# Reshaping a minibinder against a cyanobacterial DUF2007 protein

The starting design is a 94-residue minibinder that rests its second and third helices against a DUF2007 domain-containing protein from Cyanophyceae. All structures and binding effects described here come from computation rather than experiment.

Target sequence: MTWTTIRTTKARWEAEFMGQLLESHSIPNRVLSIGLGIYCGQGSQAALQVRSQDQWTARLLLSPQEDD

Starting binder: DSSASRDERRILRLLRRFERDLRRLERVVARIKRAKSEKERRKAEAEKAKLRREFQRILHKMHRVVVKFGGEIPESVAERILRAARRFRELLRA

This is the structural model for those sequences.
């Protein structure tokens, strides 16, 4: 079982929001802070991860769709 | 006009709709718990299913705005969005 990063965001809340969208489709996910050093706690960037088996579905759900 | 003002109005409009649907979901869940007939229960369950689809639809609409303007959305608005989404998901699982 391998976790794969499918998005990185400039703010953690963005990744958490995308996580809620994935959860609504029953896709397990996790959000990891990036740049928050274990050493210094800086940065608000985050990685949104899903299981590698879900990565294509998750990427499709998060891709922009044409909506004219 | 200001594009930041336009985008903020768009996300707030979606959020107000989201919170309105959340209040509807709370009432629908209560109706399911208190249903006195199977017909009444089935009717409320159908409305819950409709709200679940609306929840997903609104999340996708908000996602398109968040991708473009995430850094410009006030933190208090972001917290409201996450709180509402979490509560919606909890009620849908009830």

The binder's second helix lays Leu59, Met62, His63 and Val66 across a hydrophobic target patch that includes Trp13, Phe17, Met18 and Leu21. After a loop, the third helix runs back over the target's Trp13 and Phe17 toward its polar Gln20 and Glu23. Each variant below is built on the best design so far and compared with it.

## The hydrophobic patch and its borders

In the binder, His63 touches the target's Met18, Leu21 and Leu62 and hydrogen-bonds to the last one's backbone. Binder Ile73 meets target Trp13, while binder Arg89 contacts target Gln20 and Glu23. What do H63F, I73A and R89Y do together?

Prediction: This is a far poorer predicted binder, and the starting design stays. The variant cannot be placed reliably on the target, so neither its contacts nor the replacement responsible can be identified.

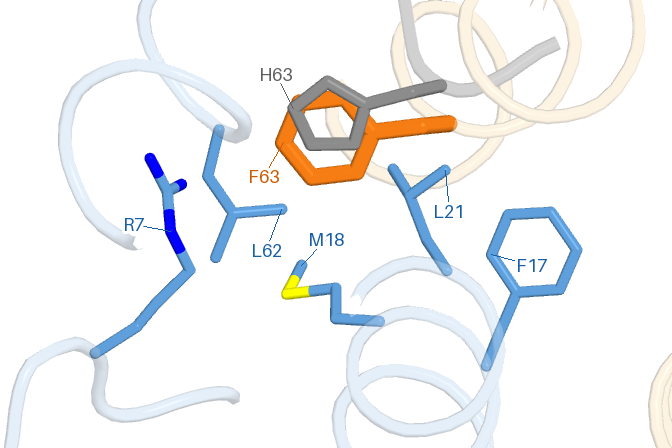
H63F near target Phe17, Met18, Leu21 and Leu62, with the old side chain gray, the new one orange and target residues blue. Only one of the repeated predictions is pictured each time, with dashes for its possible hydrogen bonds; the discussion ignores those that don't recur across predictions.

Binder Val66, late in the second helix, lies against the target's Trp13, Glu14 and Phe17. How does V66I fare?

Prediction: The replacement is predicted to improve binding and is carried forward. Ile66 touches both aromatic rings but leaves Glu14, and its extra carbon may fill the space beside them more snugly. Elsewhere, binder Arg89 gains a salt bridge to target Glu23, while binder Arg64 loses its bridge to target Asp67 and binder Gly71 its backbone hydrogen bond to target Glu14.

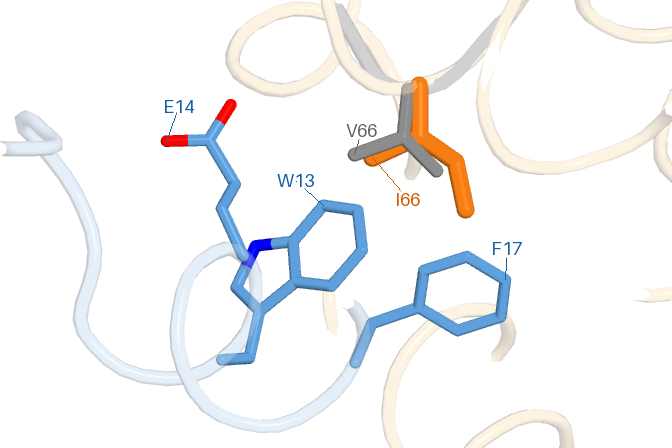
V66I beside target Trp13, Glu14 and Phe17.

Along the same helix, Gln56 hydrogen-bonds to the backbone of target Ser24. Binder His60 hydrogen-bonds to target His25 and touches target Leu21 and Leu61, and binder Arg64 now leans on target Gln65. What follows from Q56R, H60I and R64S?

Prediction: The trio is predicted to impair binding severely and is dropped. Arg56 keeps the backbone bond and touches His25, but Ile60 reaches only Leu21, and Ser64 has no stable partner. Losing the histidine's mix of packing and hydrogen bonding is a plausible cause, though it is not tested separately.

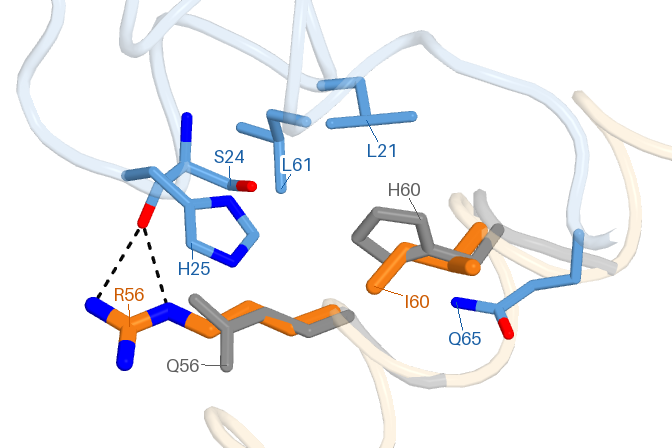
H60I and Q56R with target Leu21, Ser24, His25 and Leu61.

Ala78, in the binder's third helix, sits against target Trp13. What is the effect of A78V?

Prediction: It makes a poorer predicted binder, so this variant is set aside. Val78 still touches Trp13, but binder Leu82 no longer does, suggesting that in this setting the branched side chain disturbs its neighbour's fit.

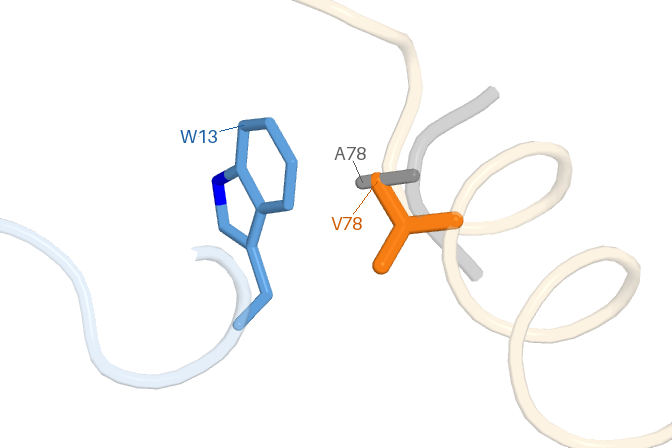
A78V next to target Trp13.

Binder Val67 has no lasting contact, binder Ala78 touches target Trp13, and binder Arg89 forms a hydrogen bond with target Gln20 and a salt bridge with target Glu23. What happens with V67F, A78V and R89N?

Prediction: The combination is predicted to improve binding and becomes the best design so far. Phe67 reaches target Pro64, and Val78 stays on Trp13. Asn89 gives up the salt bridge but keeps a bond to Gln20 and adds hydrogen bonds to the backbone of target Gln20 and Ser24. Its short amide may let the helices sit closer, although no single replacement can be credited here.

The binder's Gln56, His63 and Arg86 also gain contact with target His25, Phe17 and Gln20, respectively, while His63 loses its backbone bond to target Leu62.

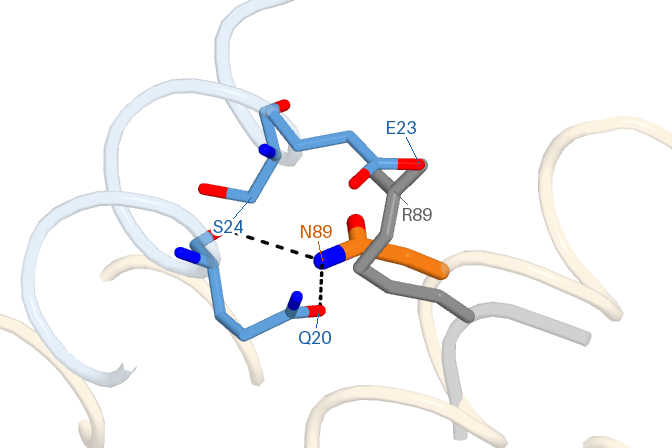
R89N with target Gln20, Glu23 and Ser24.

## The second helix and the surrounding scaffold

Gly70, in the loop after the binder's second helix, makes no consistent contact with the target. Does G70D matter?

Prediction: Modelled binding is essentially unchanged, and glycine stays. The aspartate finds no partner either, which probably explains the result.

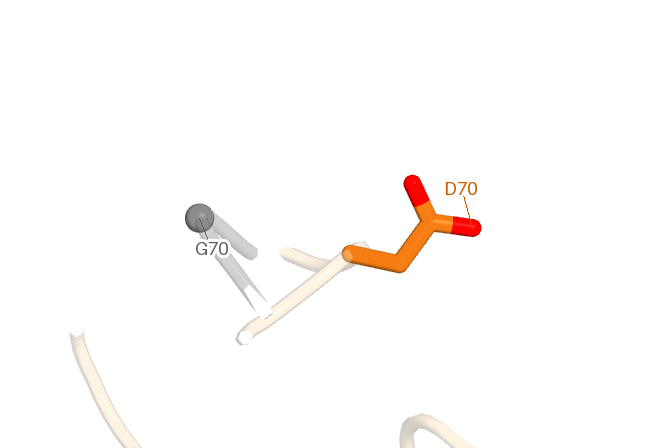
G70D, with the old binder laid onto the new pose.

Binder His63 now nestles among the target's Phe17, Met18, Leu21 and Leu62, while binder Ala84 and Ala94 are outside the interface. What comes of H63L, A84Y and A94Q?

Prediction: Computed binding holds level, and none is adopted. Leu63 touches the same residues as histidine, and the other replacements engage nothing. Filling this hydrophobic site seems to matter more than having a polar ring in it.

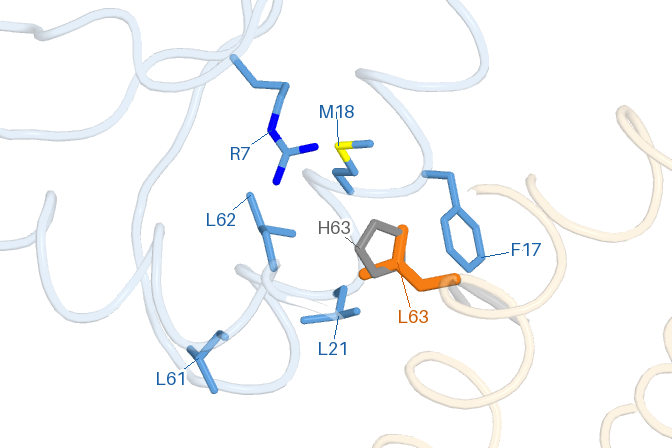
H63L among target Phe17, Met18, Leu21 and Leu62.

The binder's Ser37 in a loop, Glu54 in the second helix and Ala94 at the chain's end all lack regular target partners. How do S37G, E54Q and A94Q affect the design?

Prediction: They leave predicted binding about where it was and are not kept. All three remain out of contact, so the target presumably senses little difference.

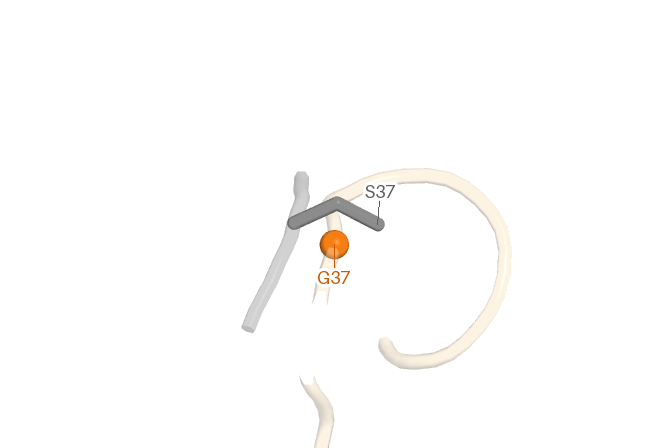
S37G in a loop of the binder.

Lys33 belongs to the binder's first helix and does not engage the target. What does reversing its charge with K33E do?

Prediction: No real change in binding is expected, and lysine remains. Glu33 also has no target contact, so the charge is probably too remote to count.

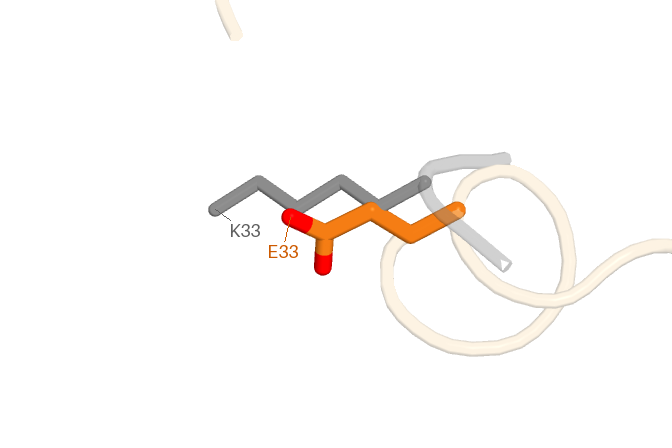
K33E in the binder's first helix.

Binder Phe88 is in the third helix but has no persistent contact with the target. What about F88Q?

Prediction: The variant is a comparable predicted binder and is not taken up. Glutamine makes no contact either, suggesting that the interface does not depend on this ring.

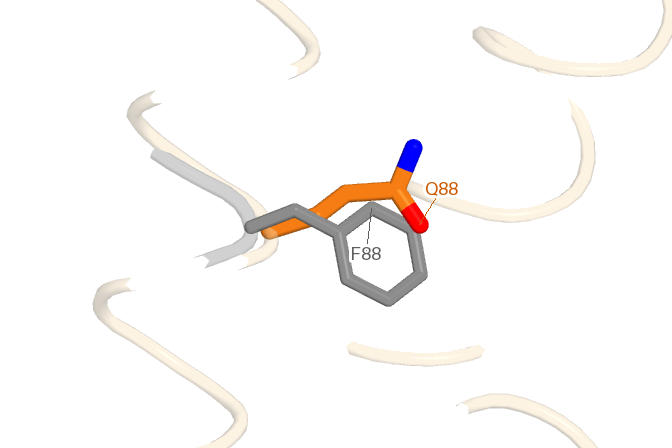
F88Q in the binder's third helix.

## The target's aromatic pair and nearby rim

Binder Arg52 grazes target Ser24, while the binder's Met62 and Val78 rest on target Phe17 and Trp13, respectively. Where do R52D, M62F and V78M lead?

Prediction: Together they are predicted to impair binding and are discarded. Asp52 falls out of contact, while Phe62 and Met78 keep their aromatic partners. Binder His63 regains its backbone bond to target Leu62, but binder Asn89 loses the one to target Ser24. The larger side chains may nudge the helices out of position.

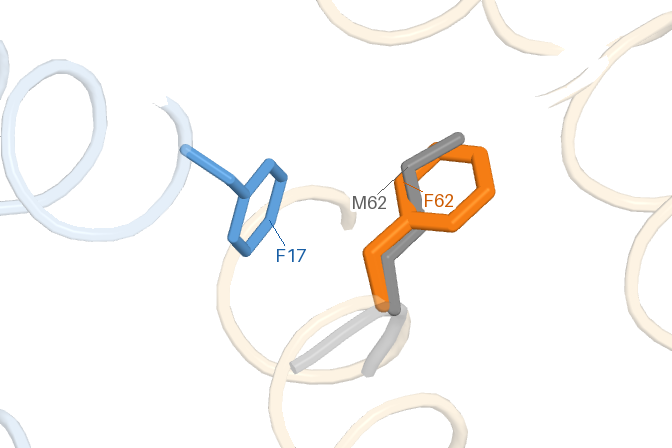
M62F beside target Phe17.

Binder Phe67 lies on Pro64, in the target's tail. What happens when F67D puts a charge there?

Prediction: Binding is predicted to stay much the same, and phenylalanine is retained. The new aspartate trades the proline contact for a salt bridge to target Arg7, and binder His63 recovers its bond to the backbone of target Leu62. Either these changes balance or the position contributes little.

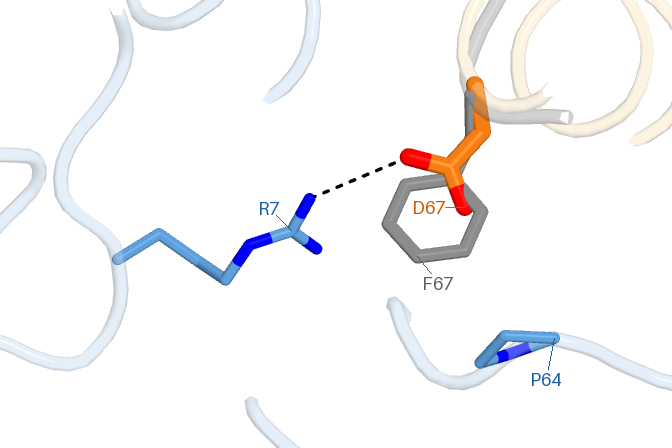
F67D with target Arg7 and Pro64.

Starting again from binder Phe67 against target Pro64, what does F67V, a return to the original residue, do?

Prediction: It makes no appreciable difference to modelled binding, so Phe67 stays. Valine now touches Pro64 too, and binder His63 again recovers its backbone bond. The ring thus appears unnecessary for the earlier gain. Since A78V alone was unfavorable, R89N is the likeliest source, perhaps in cooperation with Val78.

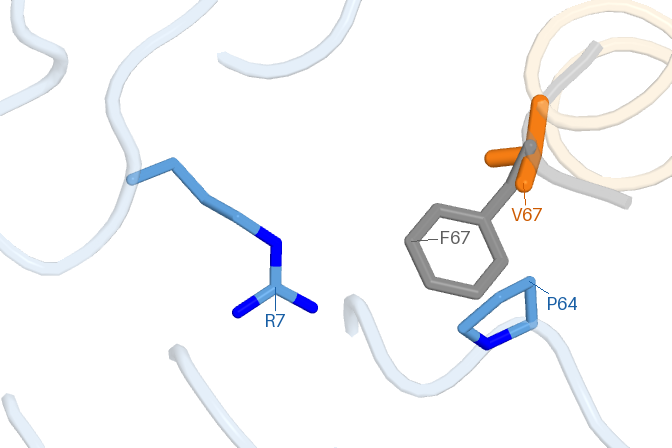
F67V with target Arg7 and Pro64.

Ile81, in the binder's third helix, presses against target Phe17. How does the design respond to I81D?

Prediction: This replacement is predicted to impair binding greatly and is rejected. No dependable bound arrangement emerges. A likely reason is that aspartate removes hydrophobic packing and would have to shed water to sit by the ring, with no opposite charge to compensate.

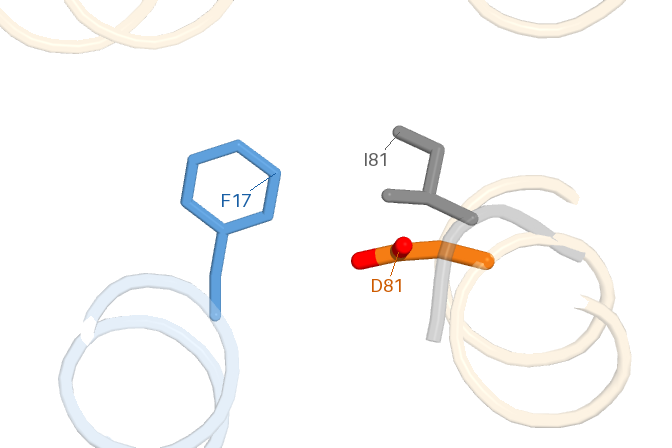
I81D near target Phe17, with the variant laid onto the earlier design's pose.

## The target's acidic edges

Binder Lys68 forms a salt bridge with Asp68 at the end of the target chain. What is the result of K68A?

Prediction: Expected binding barely moves, and the design keeps lysine. Alanine loses the bridge, but an exposed ion pair with a presumably mobile tail may be worth little.

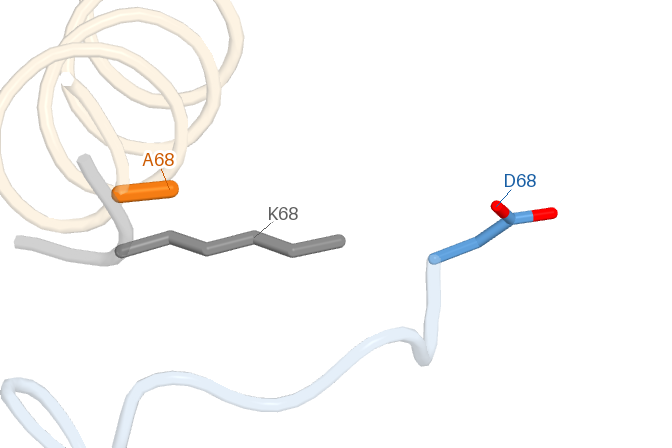
K68A and target Asp68.

Near the binder's own end, Arg93 makes a salt bridge with target Glu23. How does R93N compare?

Prediction: The two are similar predicted binders, so arginine remains. Asn93 only brushes Glu23. Water competes well for charges at an interface's edge, which could make this bridge dispensable.

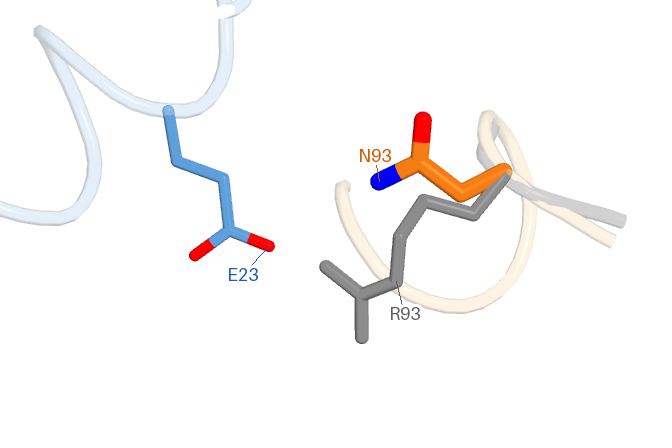
R93N and target Glu23.

In the best design so far, binder Arg64 has no settled target partner. Does R64K change anything?

Prediction: The replacement is roughly neutral for computed binding and is left out. Lysine preserves the charge and just skims target Gln65, apparently too lightly to matter.

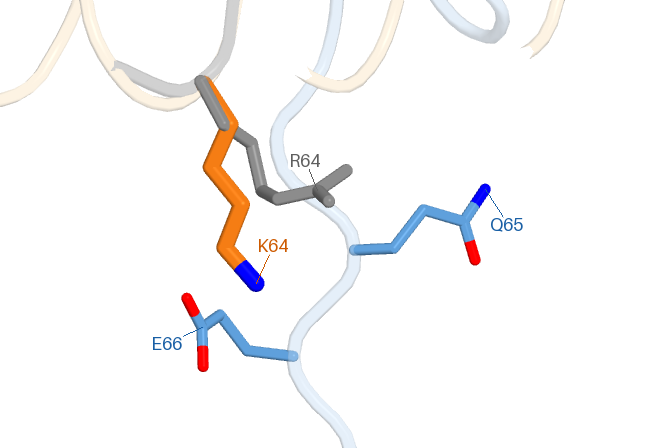
R64K near target Gln65 and Glu66.

## Both sides of target Phe17

Binder Phe55 touches target Ser24, binder Met62 meets target Phe17, and binder Leu82 spans the target's Trp13, Glu16 and Phe17. What do F55Y, M62L and L82F produce?

Prediction: They give a much poorer predicted binder, which is not carried forward. Each new side chain keeps the old partners. However, binder Arg86 loses its salt bridge to target Glu16 and its contact with target Gln20, and binder Asn89 loses its backbone bond to target Ser24. The bulkier Phe82 might lever the third helix away, though the other replacements could contribute.

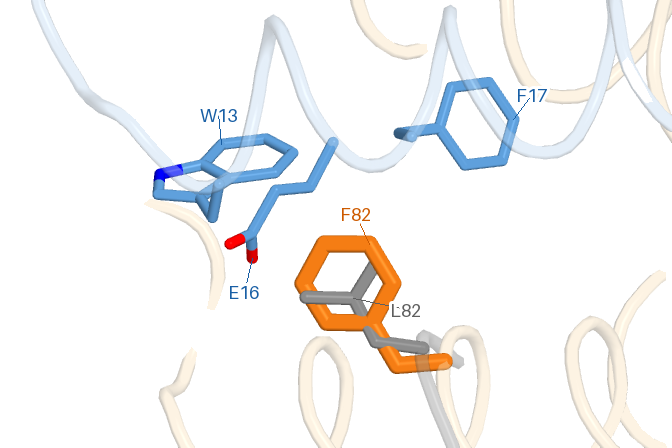
L82F with target Trp13, Glu16 and Phe17.

Binder Leu59 contacts target Phe17 and Leu21, binder Lys68 pairs with target Asp68, and binder Leu82 covers the target's Trp13, Glu16 and Phe17. How do L59V, K68R and L82I fare?

Prediction: The set is predicted to impair binding sharply and is dropped. Val59 keeps its partners, Ile82 loses Glu16, and Arg68 forms no bridge. Binder His60 loses its hydrogen bond to target His25, and binder His63 leaves target Phe17 and Leu21. New contacts from the binder's Gln56 and Ala85 do not make up the difference. Valine and isoleucine branch closer to the backbone than leucine, which may shift how the helices sit.

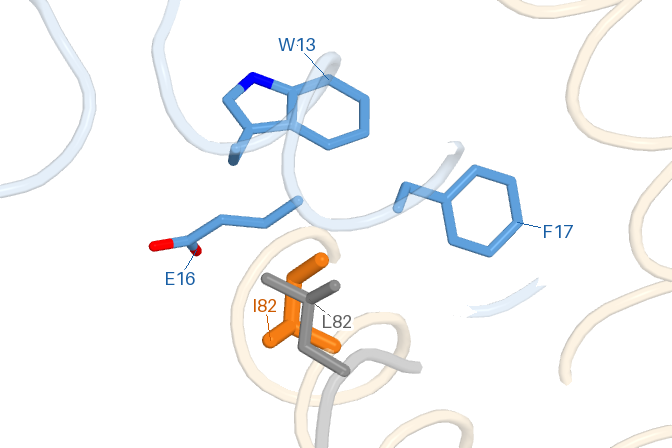
L82I with target Trp13, Glu16 and Phe17.

## What this target wants from a binder

The best design overall carries V66I, V67F, A78V and R89N. It is a far better predicted binder than the start, with a confidently modelled interface.

Final binder: DSSASRDERRILRLLRRFERDLRRLERVVARIKRAKSEKERRKAEAEKAKLRREFQRILHKMHRVIFKFGGEIPESVVERILRAARRFNELLRA

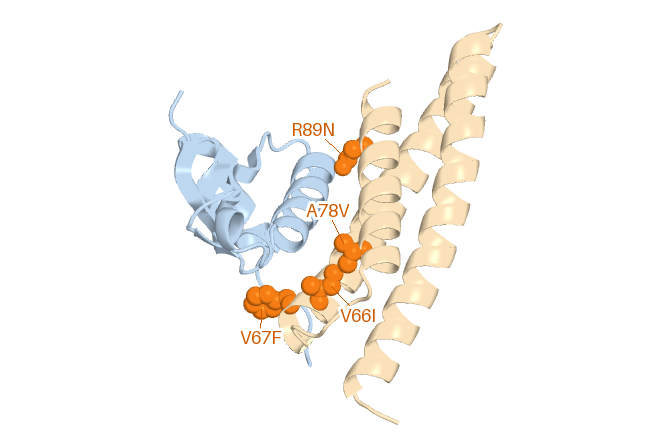
The final complex, with the target pale blue, the binder pale orange and side chains that differ from the start as orange spheres.

The predictions favor a closely fitted hydrophobic cover over the target's Trp13, Phe17 and Leu21, supplied by the binder's Leu59, Met62, Ile66, Ile73, Val78, Ile81 and Leu82. Single replacements support isoleucine over valine at binder position 66 and over aspartate at 81. Position 63 accepts histidine or leucine, while valine at 78 is unfavorable alone and is carried only as part of a combination.

Beside that patch, the favored design makes hydrogen bonds from binder Gln56, His60 and Asn89 to the target's Gln20, Ser24 and His25. A short amide at 89 looks useful, although the evidence for all three positions comes from combined replacements. Binder position 67 tolerates varied chemistry, the salt bridges from 68 and 93 each appear optional, and changes away from the interface do little.

The predictions argue against putting a negative charge at binder position 81 and, less directly, against giving up His60 or changing the bulk and branching of several residues around target Phe17 at once. A side chain can keep its own partners while contacts farther along the helix come apart.